# An antibody Fv against a DUF5053 protein

The target was a DUF5053 domain-containing protein from Bacteroidaceae, possibly just one domain of it. Its binding site spanned helices and nearby loops, mixing hydrophobic side chains with lysines and arginines.

Target sequence: MKLEVKELIDLYVANIPNTKTEEGRKESDRLLAEAMALTITPEEKKEAGAYMREAMRNRNKKRTDVDTRTMLDEIKSAVSMAYIAENYFGKGRAWMNQRINNTVVNGKPTAFTNEELKILADSLGDIGNRLIALSRSIHRSL

Starting heavy and light variable domains: VH: QVQLVQSGAEVKKPGASVKVSCKASGYSFTGFYIVWVRQAPGQGLEWMGDLDLFFGSSFYSENFKGRVTMTRDTSTSTVYMELSSLRSEDTAVYYCARQDFGPESRLHWGQGTLVTVSS VL: DIQMTQSPSSLSASVGDRVTITCQASQDDSDGFSWYQQKPGKAPKLLIYYLDNLADGVPSRFSGSGSGQDYTLTISSLQPEDFATYYCLQSYSTGITFGQGTKLEIK

The predicted pose of the binder on its target:
Amino acid sequence: MKLEVKELIDLYVANIPNTKTEEGRKESDRLLAEAMALTITPEEKKEAGAYMREAMRNRNKKRTDVDTRTMLDEIKSAVSMAYIAENYFGKGRAWMNQRINNTVVNGKPTAFTNEELKILADSLGDIGNRLIALSRSIHRSL
Amino acid sequence: QVQLVQSGAEVKKPGASVKVSCKASGYSFTGFYIVWVRQAPGQGLEWMGDLDLFFGSSFYSENFKGRVTMTRDTSTSTVYMELSSLRSEDTAVYYCARQDFGPESRLHWGQGTLVTVSS
Amino acid sequence: DIQMTQSPSSLSASVGDRVTITCQASQDDSDGFSWYQQKPGKAPKLLIYYLDNLADGVPSRFSGSGSGQDYTLTISSLQPEDFATYYCLQSYSTGITFGQGTKLEIK
């Protein structure tokens, strides 16, 4: 399997949450079409298919090994976890707190999945960019 | 919503081949595999293999390797399972199902196709 | 190959009874563990997914539990429509494995 195809599959899987919009669906179609065009031989197709299956299953792997409580502790007084839950996940504050704290629900521990950790990371990056833009705007008003 | 419609019942002689079709409607390329499962009369469910709808690659159960081929025709949204060198033990209902890889890992089943192998 | 050992193979019970069906996996790789109900001449119907979550439209008398390699389906009070064959299913990155089935019959 070519490294380019592996990277395209990773991007395709990472883009699945965005497919609720037409823009997100077009990006998924582009990524898959490009991966398919670079995957020619039967052996390459088998390797790519196996990698895609593994990547799809890995999306739902719960990451109890990642200590999000400690990672977020520094910023939780400055950035609302409820805001992130509502605006980036479409979930409530309780849902977010359960995953941050690994709360046991219905006899099983909660945790962010790999996909949810990516959304969390991207949300913090987006918020950071908006904070920088606001800072620049305020300076210009001075 | 996904719908899978399979081809009709078949009667075959030992040594022949059978090709069962599974036509899909109402789905996209994302997150899907077509799984084939069979059930002999009075017996349990047996996984035969699957076909990915991304690259067209397949994985076969060791019990069927060498006798089973799974293919697709994307222009008609149809998947095929062909089983060769039929024996009386291959008499079964053959199901196709779509496998979702969402949180539920759910199968969405076709109606089944009876294949009878007799002299 | 990964094996699923389901027990009992058959069970006779009366309406109103509590029944328990068990499934033991040969490996602890149970992402996508589920229970299916099958009536004669019909495709299997999903009951329980991800160990203990009820599928849409499934009555609350059905429940699932499990840990490690041992999984359980419980029906708290049997109804006439519950007489069927029950299968456990485990999904992996390289395939699917079914239990042998448990036929639940009217006593």

Every structure and binding outcome here was computed, and none was measured. Residues are numbered sequentially along each chain, not by an antibody scheme. Each round made replacements in the reference, meaning the best design so far, and was judged against it.

## The heavy-chain loops and the target's helices

Round 1 changed heavy phenylalanine 55 to threonine and light tyrosine 92 to phenylalanine. The variant was predicted to bind far less strongly. Phe55, in heavy CDR2, had nestled among target Ile9, Ala35, Met36, Thr39, Lys45, Ala48, Gly49 and Met52, while Tyr92, in light CDR3, had made a backbone hydrogen bond to target Arg57. The variant could not be placed reliably. A small, polar threonine would plausibly underfill that largely hydrophobic pocket, though neither replacement was isolated.

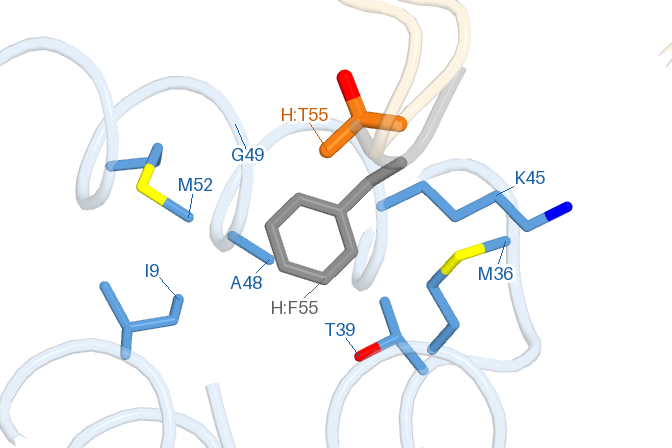
Heavy phenylalanine 55 to threonine near target Ile9, Met36 and Met52, with the old side chain gray, the new one orange and target residues blue. Each close-up shows one of several predicted models, with close polar atoms joined by dashes; the text counts only contacts that most of the models share.

Round 2 changed heavy phenylalanine 55 to tyrosine and heavy serine 58 to glycine. This mutant was expected to bind less avidly than the reference. Ser58, also in CDR2, had made no lasting contact, and the new complex was uncertain. The pocket may have offered tyrosine's hydroxyl no partner, or glycine may have loosened the loop.

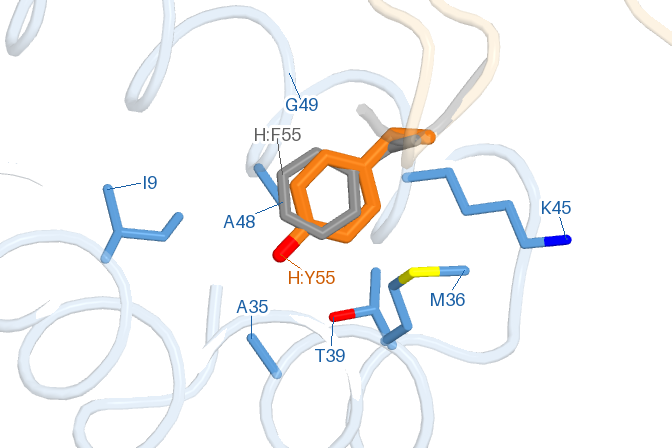
Heavy phenylalanine 55 to tyrosine near target Ile9, Met36 and Thr39.

Round 3 changed heavy proline 103 to aspartate. With this replacement, the target was predicted to be held more weakly. Pro103, in CDR3, had only grazed target Asn60, and no dependable arrangement emerged without it. So faint a contact explained little; perhaps proline's rigid ring had shaped the loop.

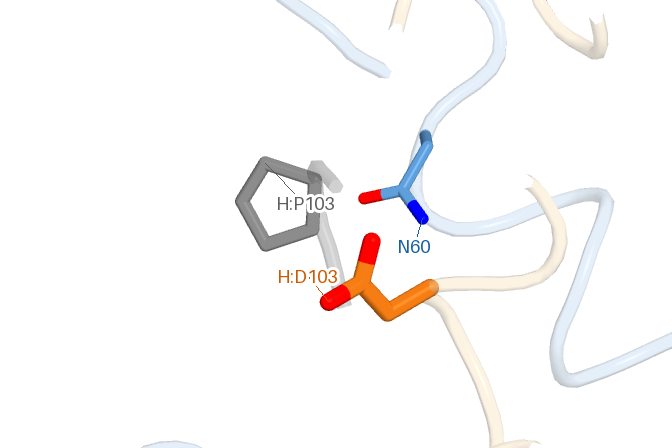
Heavy proline 103 to aspartate near target Asn60, with the variant overlaid on the earlier pose.

Round 4 changed heavy phenylalanine 55 to histidine and heavy phenylalanine 101 to glutamate. In silico, the pair looked like a downgrade. Phe55 had filled its pocket and Phe101, in CDR3, had rested against target Met56. The variant's placement was doubtful, but either polar substitute could have weakened hydrophobic packing. The starting design remained the reference.

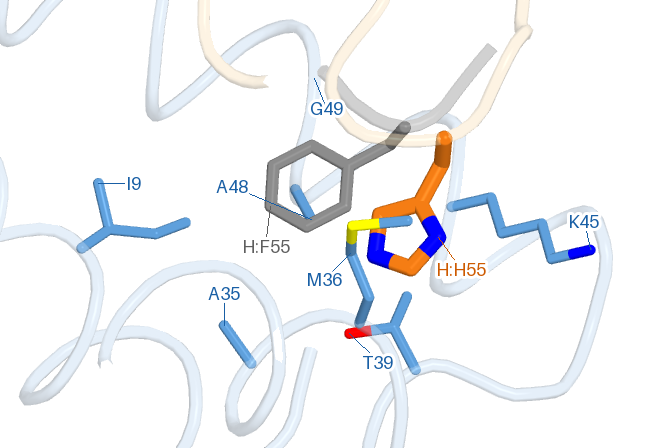
Heavy phenylalanine 55 to histidine near target Ile9, Ala35 and Met36.

Round 5 changed heavy phenylalanine 101 to histidine. The variant was predicted to bind more strongly, and it became the reference. His101 kept the contact with target Met56, added packing against Tyr12 and Met52, and hydrogen-bonded to Tyr12. A flat ring with polar nitrogens apparently suited this mixed surface. The binder also shifted, bringing heavy Phe59 against target Arg53 and costing heavy Tyr33 its hydrogen bond to that arginine's backbone.

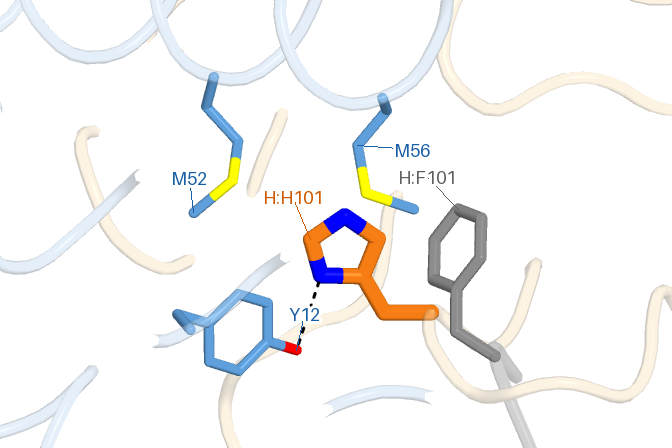
Heavy phenylalanine 101 to histidine near target Tyr12, Met52 and Met56, with the old binder overlaid on the new pose.

Round 6 changed heavy glycine 31 to glutamate. This mutant was expected to bind less avidly than the reference. Gly31, in CDR1, had brushed target Tyr12 and Leu32, whereas glutamate put a negative charge close to target Asp29. Repulsion was a likely cause. The binder moved, and the hydrogen bonds it gained elsewhere did not make up the loss.

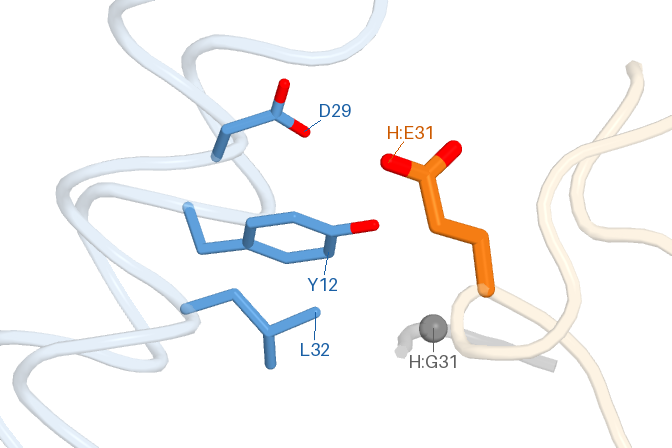
Heavy glycine 31 to glutamate near target Tyr12, Asp29 and Leu32.

Round 7 changed heavy serine 57 to valine. With this replacement, the target was predicted to be held about equally tightly, and the reference stood. Ser57, in CDR2, had hydrogen-bonded to target Arg53 through both backbone and side chain. In a shifted complex, valine merely skimmed target Lys45, Lys46, Gly49 and Arg53, suggesting those bonds were dispensable.

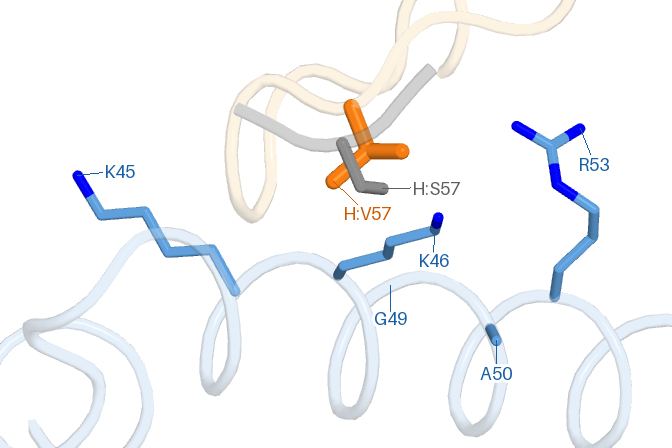
Heavy serine 57 to valine near target Lys45, Lys46, Gly49 and Arg53.

Round 8 changed heavy serine 57 to asparagine and heavy serine 105 to arginine. The pair looked like an upgrade in silico, and both were carried forward. Asn57 traded the bonds to target Arg53 for one to the backbone of target Lys45, a natural partner for an amide. Arg105, in CDR3, just reached target Asn60, where serine had made no stable contact. As the binder repositioned, heavy Tyr27 met target Arg25 and His101 lost its bond to target Tyr12. The credit could not be divided.

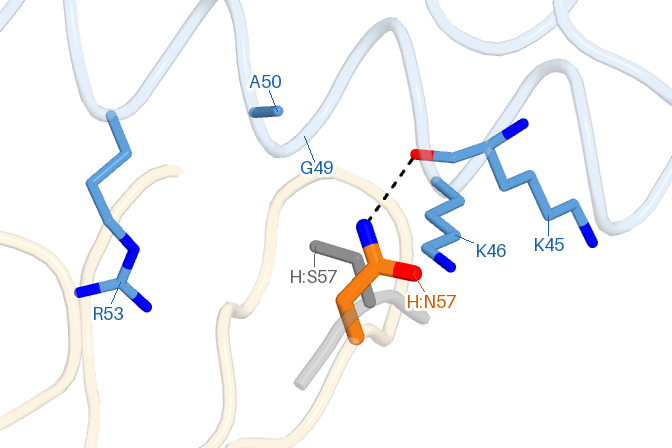
Heavy serine 57 to asparagine near target Lys45, Lys46 and Arg53.

## The CDR1 loops and the target's basic surface

Round 9 changed heavy tyrosine 33 to valine and light aspartate 31 to glutamate, each in its chain's CDR1. The variant was predicted to bind about as strongly, and was not kept. Valine still lay against target Arg53, as tyrosine had. Glutamate retained aspartate's charge but lost its salt bridge and close packing with target Arg57. Neither the large ring nor that bridge seemed essential.

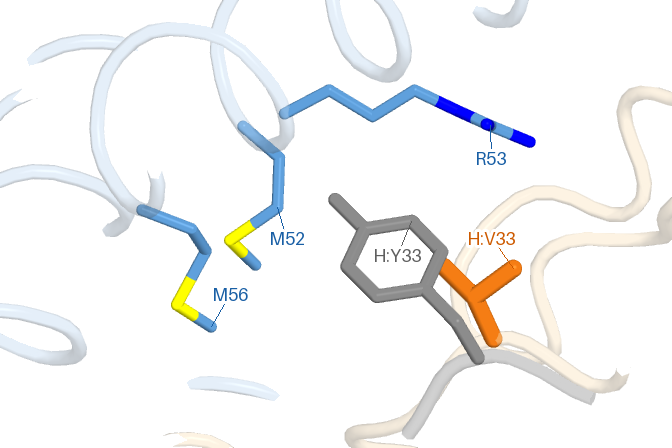
Heavy tyrosine 33 to valine near target Met52, Arg53 and Met56.

Round 10 changed heavy phenylalanine 54 to isoleucine and light aspartate 31 to tyrosine. This mutant was expected to bind less avidly than the reference. Ile54, in CDR2, kept target Leu32 and Met52 and gained Met36, but lost Tyr12 and Met56. Tyr31 lay along target Met56 through Asn60 and hydrogen-bonded to that stretch's backbone, while light Asp29 took over the bridge to Arg57. These additions brought no net benefit, perhaps because isoleucine covered the hydrophobic surface less well than a ring.

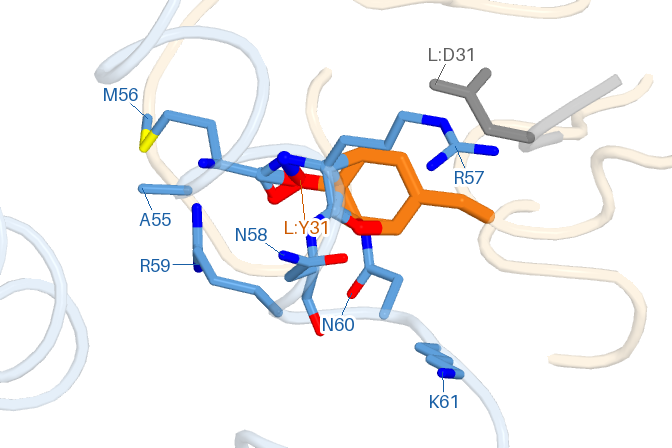
Light aspartate 31 to tyrosine near target Met56, Arg57, Asn58, Arg59 and Asn60.

Round 11 changed heavy serine 28 to asparagine, heavy threonine 30 to proline and light aspartate 31 to glycine. With these CDR1 replacements, the target was predicted to be held about equally tightly, so none was adopted. Asn28 lost serine's faint contact with target Asp29, and Pro30 settled against target Met36, where threonine had only brushed Leu32. Gly31 gave up the bridge to target Arg57 and skimmed Asn60. Small gains and losses may have cancelled.

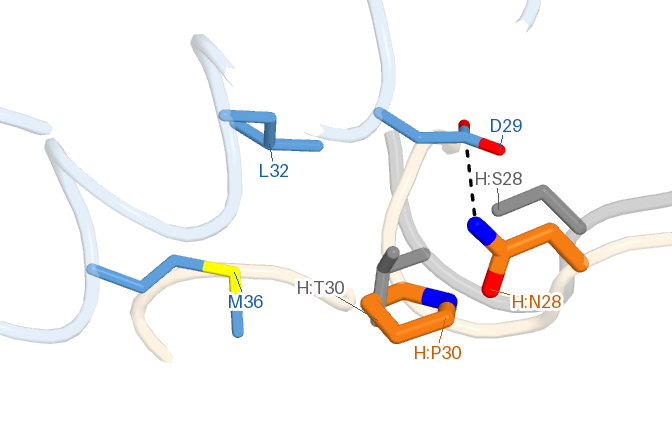
Heavy threonine 30 to proline and serine 28 to asparagine near target Asp29, Leu32 and Met36.

Round 12 changed heavy tyrosine 27 to aspartate, light serine 30 to aspartate and light serine 91 to asparagine. In silico, the combination looked like an upgrade, and it became the reference. In heavy CDR1, Asp27 surrendered tyrosine's packing and hydrogen bond with target Arg25. Neither light serine had held a contact, but Asp30, in CDR1, formed a salt bridge with target Lys108, and Asn91, in CDR3, made a backbone hydrogen bond to target Arg57. Light Asp29 also paired with Arg57. Better charge matching was a plausible explanation, although no replacement was tested alone.

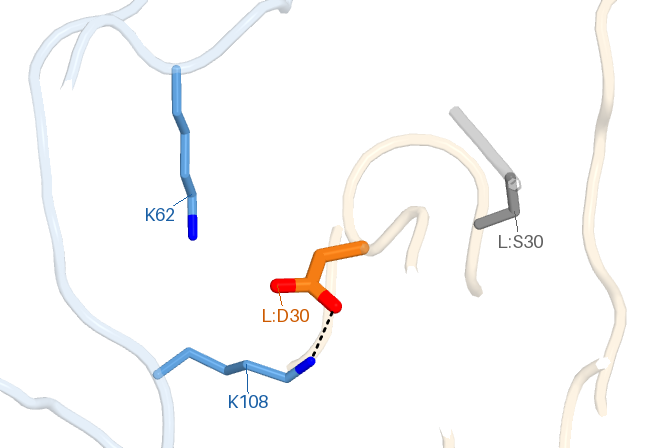
Light serine 30 to aspartate near target Lys62 and Lys108, with the old binder overlaid on the new pose.

Round 13 changed light aspartate 31 to glycine and light isoleucine 96 to tryptophan. The variant was predicted to bind more strongly, and both replacements were carried forward. Asp31 had by then rested against target Asn60; glycine only grazed Asn60 and Arg57. Position 96, in CDR3, made no persistent contact before or after, so direct contacts did not explain the gain. The pair may have acted by reseating the binder, since heavy Pro103 now met target Lys20 and made a backbone hydrogen bond to target Arg59.

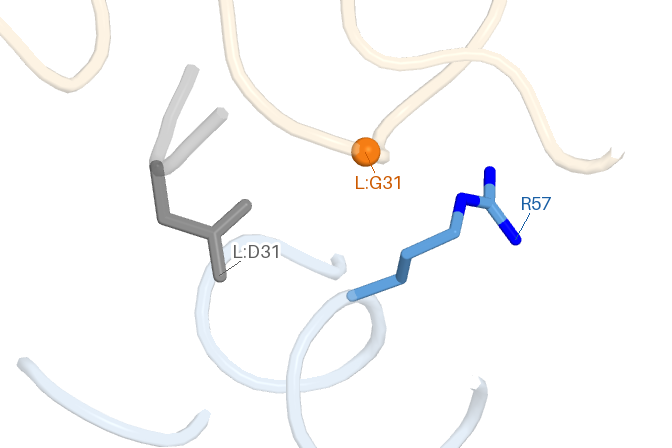
Light aspartate 31 to glycine near target Arg57, with the old binder overlaid on the new pose.

## Heavy CDR2 and the surface around target Arg53

Round 14 changed heavy phenylalanine 55 to histidine, this time alone. The mutant was expected to bind far less avidly than the reference. Phe55 had sat among target Ile9, Met36, Thr39, Lys45, Ala48 and Gly49; with histidine, no trustworthy complex was obtained. Burying a smaller, polar ring was presumably costly, consistent with the earlier threonine, tyrosine and histidine variants here.

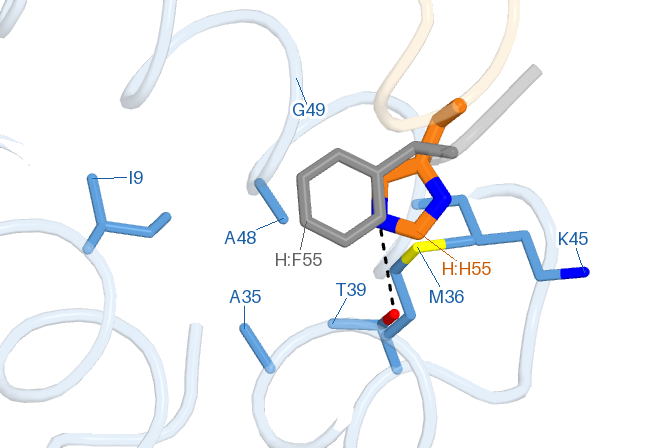
Heavy phenylalanine 55 to histidine near target Ile9, Met36, Thr39 and Ala48.

Round 15 changed heavy phenylalanine 59 to histidine, light aspartate 30 to asparagine and light tyrosine 50 to phenylalanine. With these replacements, the target was predicted to be held more weakly. His59, in heavy CDR2, exchanged packing against target Arg53 for a hydrogen bond. Asp30 had engaged target Asn60, Lys61 and Lys62, including a salt bridge to Lys62, and neutral asparagine kept none of this. In light CDR2, Phe50 lacked tyrosine's hydroxyl and lost target Arg59, retaining only Asn60. Any of these changes could have contributed.

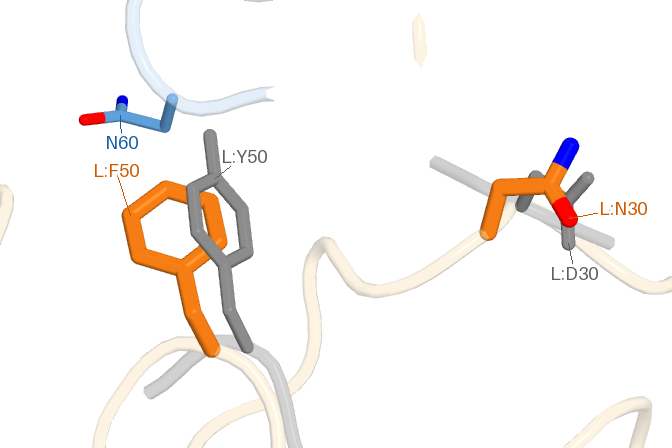
Light tyrosine 50 to phenylalanine and aspartate 30 to asparagine near target Asn60, with the old binder overlaid on the new pose.

Round 16 changed heavy asparagine 57 to phenylalanine and heavy phenylalanine 59 to histidine. The pair looked like a large downgrade in silico. Phe57 leaned on target Lys46 instead of hydrogen-bonding to the Lys45 backbone, while His59 kept its packing with target Arg53 and added a hydrogen bond. Farther away, light Asp28 lost its bridge to target Lys108. Since valine had been tolerated at 57, bulk seemed a likelier problem than lost polarity, but His59 could have shared the blame.

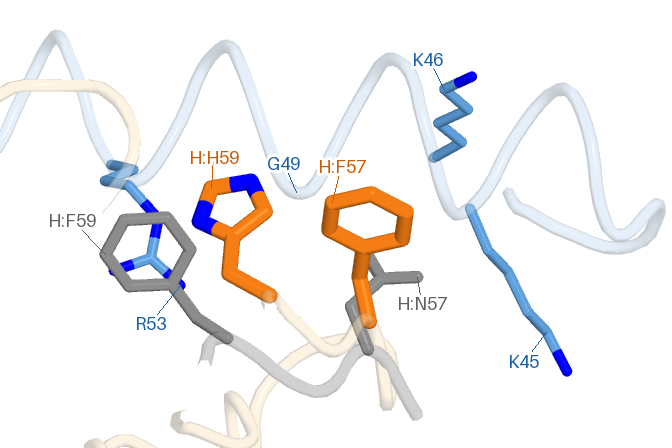
Heavy asparagine 57 to phenylalanine and phenylalanine 59 to histidine near target Lys45, Lys46 and Arg53.

Round 17 changed heavy tyrosine 33 to lysine and heavy aspartate 50 to glutamine. The variant was predicted to bind far less strongly. Tyr33 had lightly touched target Met52, Arg53 and Met56, and Asp50, in CDR2, had formed a salt bridge with Arg53. Neither substitute held a contact, although heavy Asp52 picked up the bridge. Removing a negative charge and adding a positive one beside an arginine likely spoiled the electrostatic match.

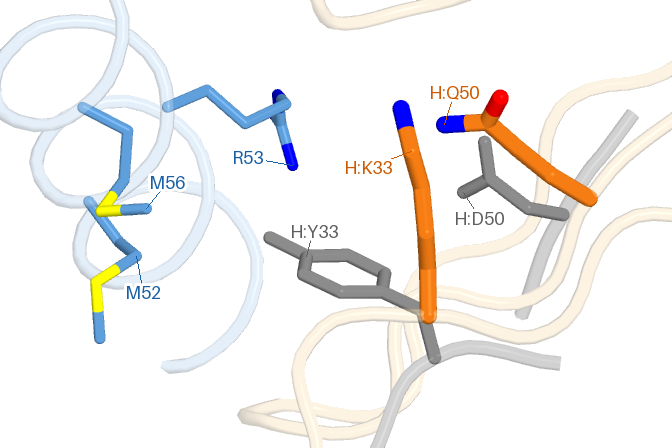
Heavy tyrosine 33 to lysine and aspartate 50 to glutamine near target Met52, Arg53 and Met56.

## What this target wants

The best design came from round 13 and carried heavy Asp27, Asn57, His101 and Arg105 with light Asp30, Gly31, Asn91 and Trp96. It was predicted to bind far better than the start, with a confidently modelled interface.

Final sequences: VH: QVQLVQSGAEVKKPGASVKVSCKASGDSFTGFYIVWVRQAPGQGLEWMGDLDLFFGNSFYSENFKGRVTMTRDTSTSTVYMELSSLRSEDTAVYYCARQDHGPERRLHWGQGTLVTVSS VL: DIQMTQSPSSLSASVGDRVTITCQASQDDDGGFSWYQQKPGKAPKLLIYYLDNLADGVPSRFSGSGSGQDYTLTISSLQPEDFATYYCLQNYSTGWTFGQGTKLEIK

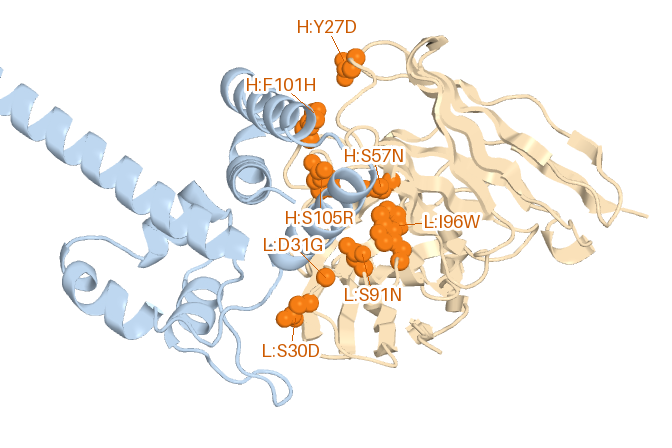
The final complex, with the target pale blue, the binder pale orange and side chains that differ from the start as orange spheres.

The predictions favored a hydrophobic anchor with charge-matched surroundings. The clearest requirement was phenylalanine at heavy 55, in the pocket lined by target Ile9, Met36 and Ala48, supported by heavy Phe54 against target Leu32, Met36 and Met52. In heavy CDR3, they favored proline at 103 and histidine at 101, which ended up beside target Thr19 and Arg25.

Around that anchor, the favored design set acids against the target's bases: heavy Asp50 with Arg53, and light Asp28, Asp29, Asp30 and Asp52 with Lys108, Arg57, Lys62 and the Lys91–Arg99 pair, respectively. Heavy Asn57 and light Tyr50 and Asn91 supplied hydrogen bonds, and heavy Phe59 covered target Arg53.

The predictions argued against polar groups at heavy 55 and glutamate at heavy 31, near target Asp29. More tentatively, because those replacements came in groups, they discouraged bulk at heavy 57, histidine at heavy 59, lysine at heavy 33, and removing the charge of heavy Asp50 or light Asp30.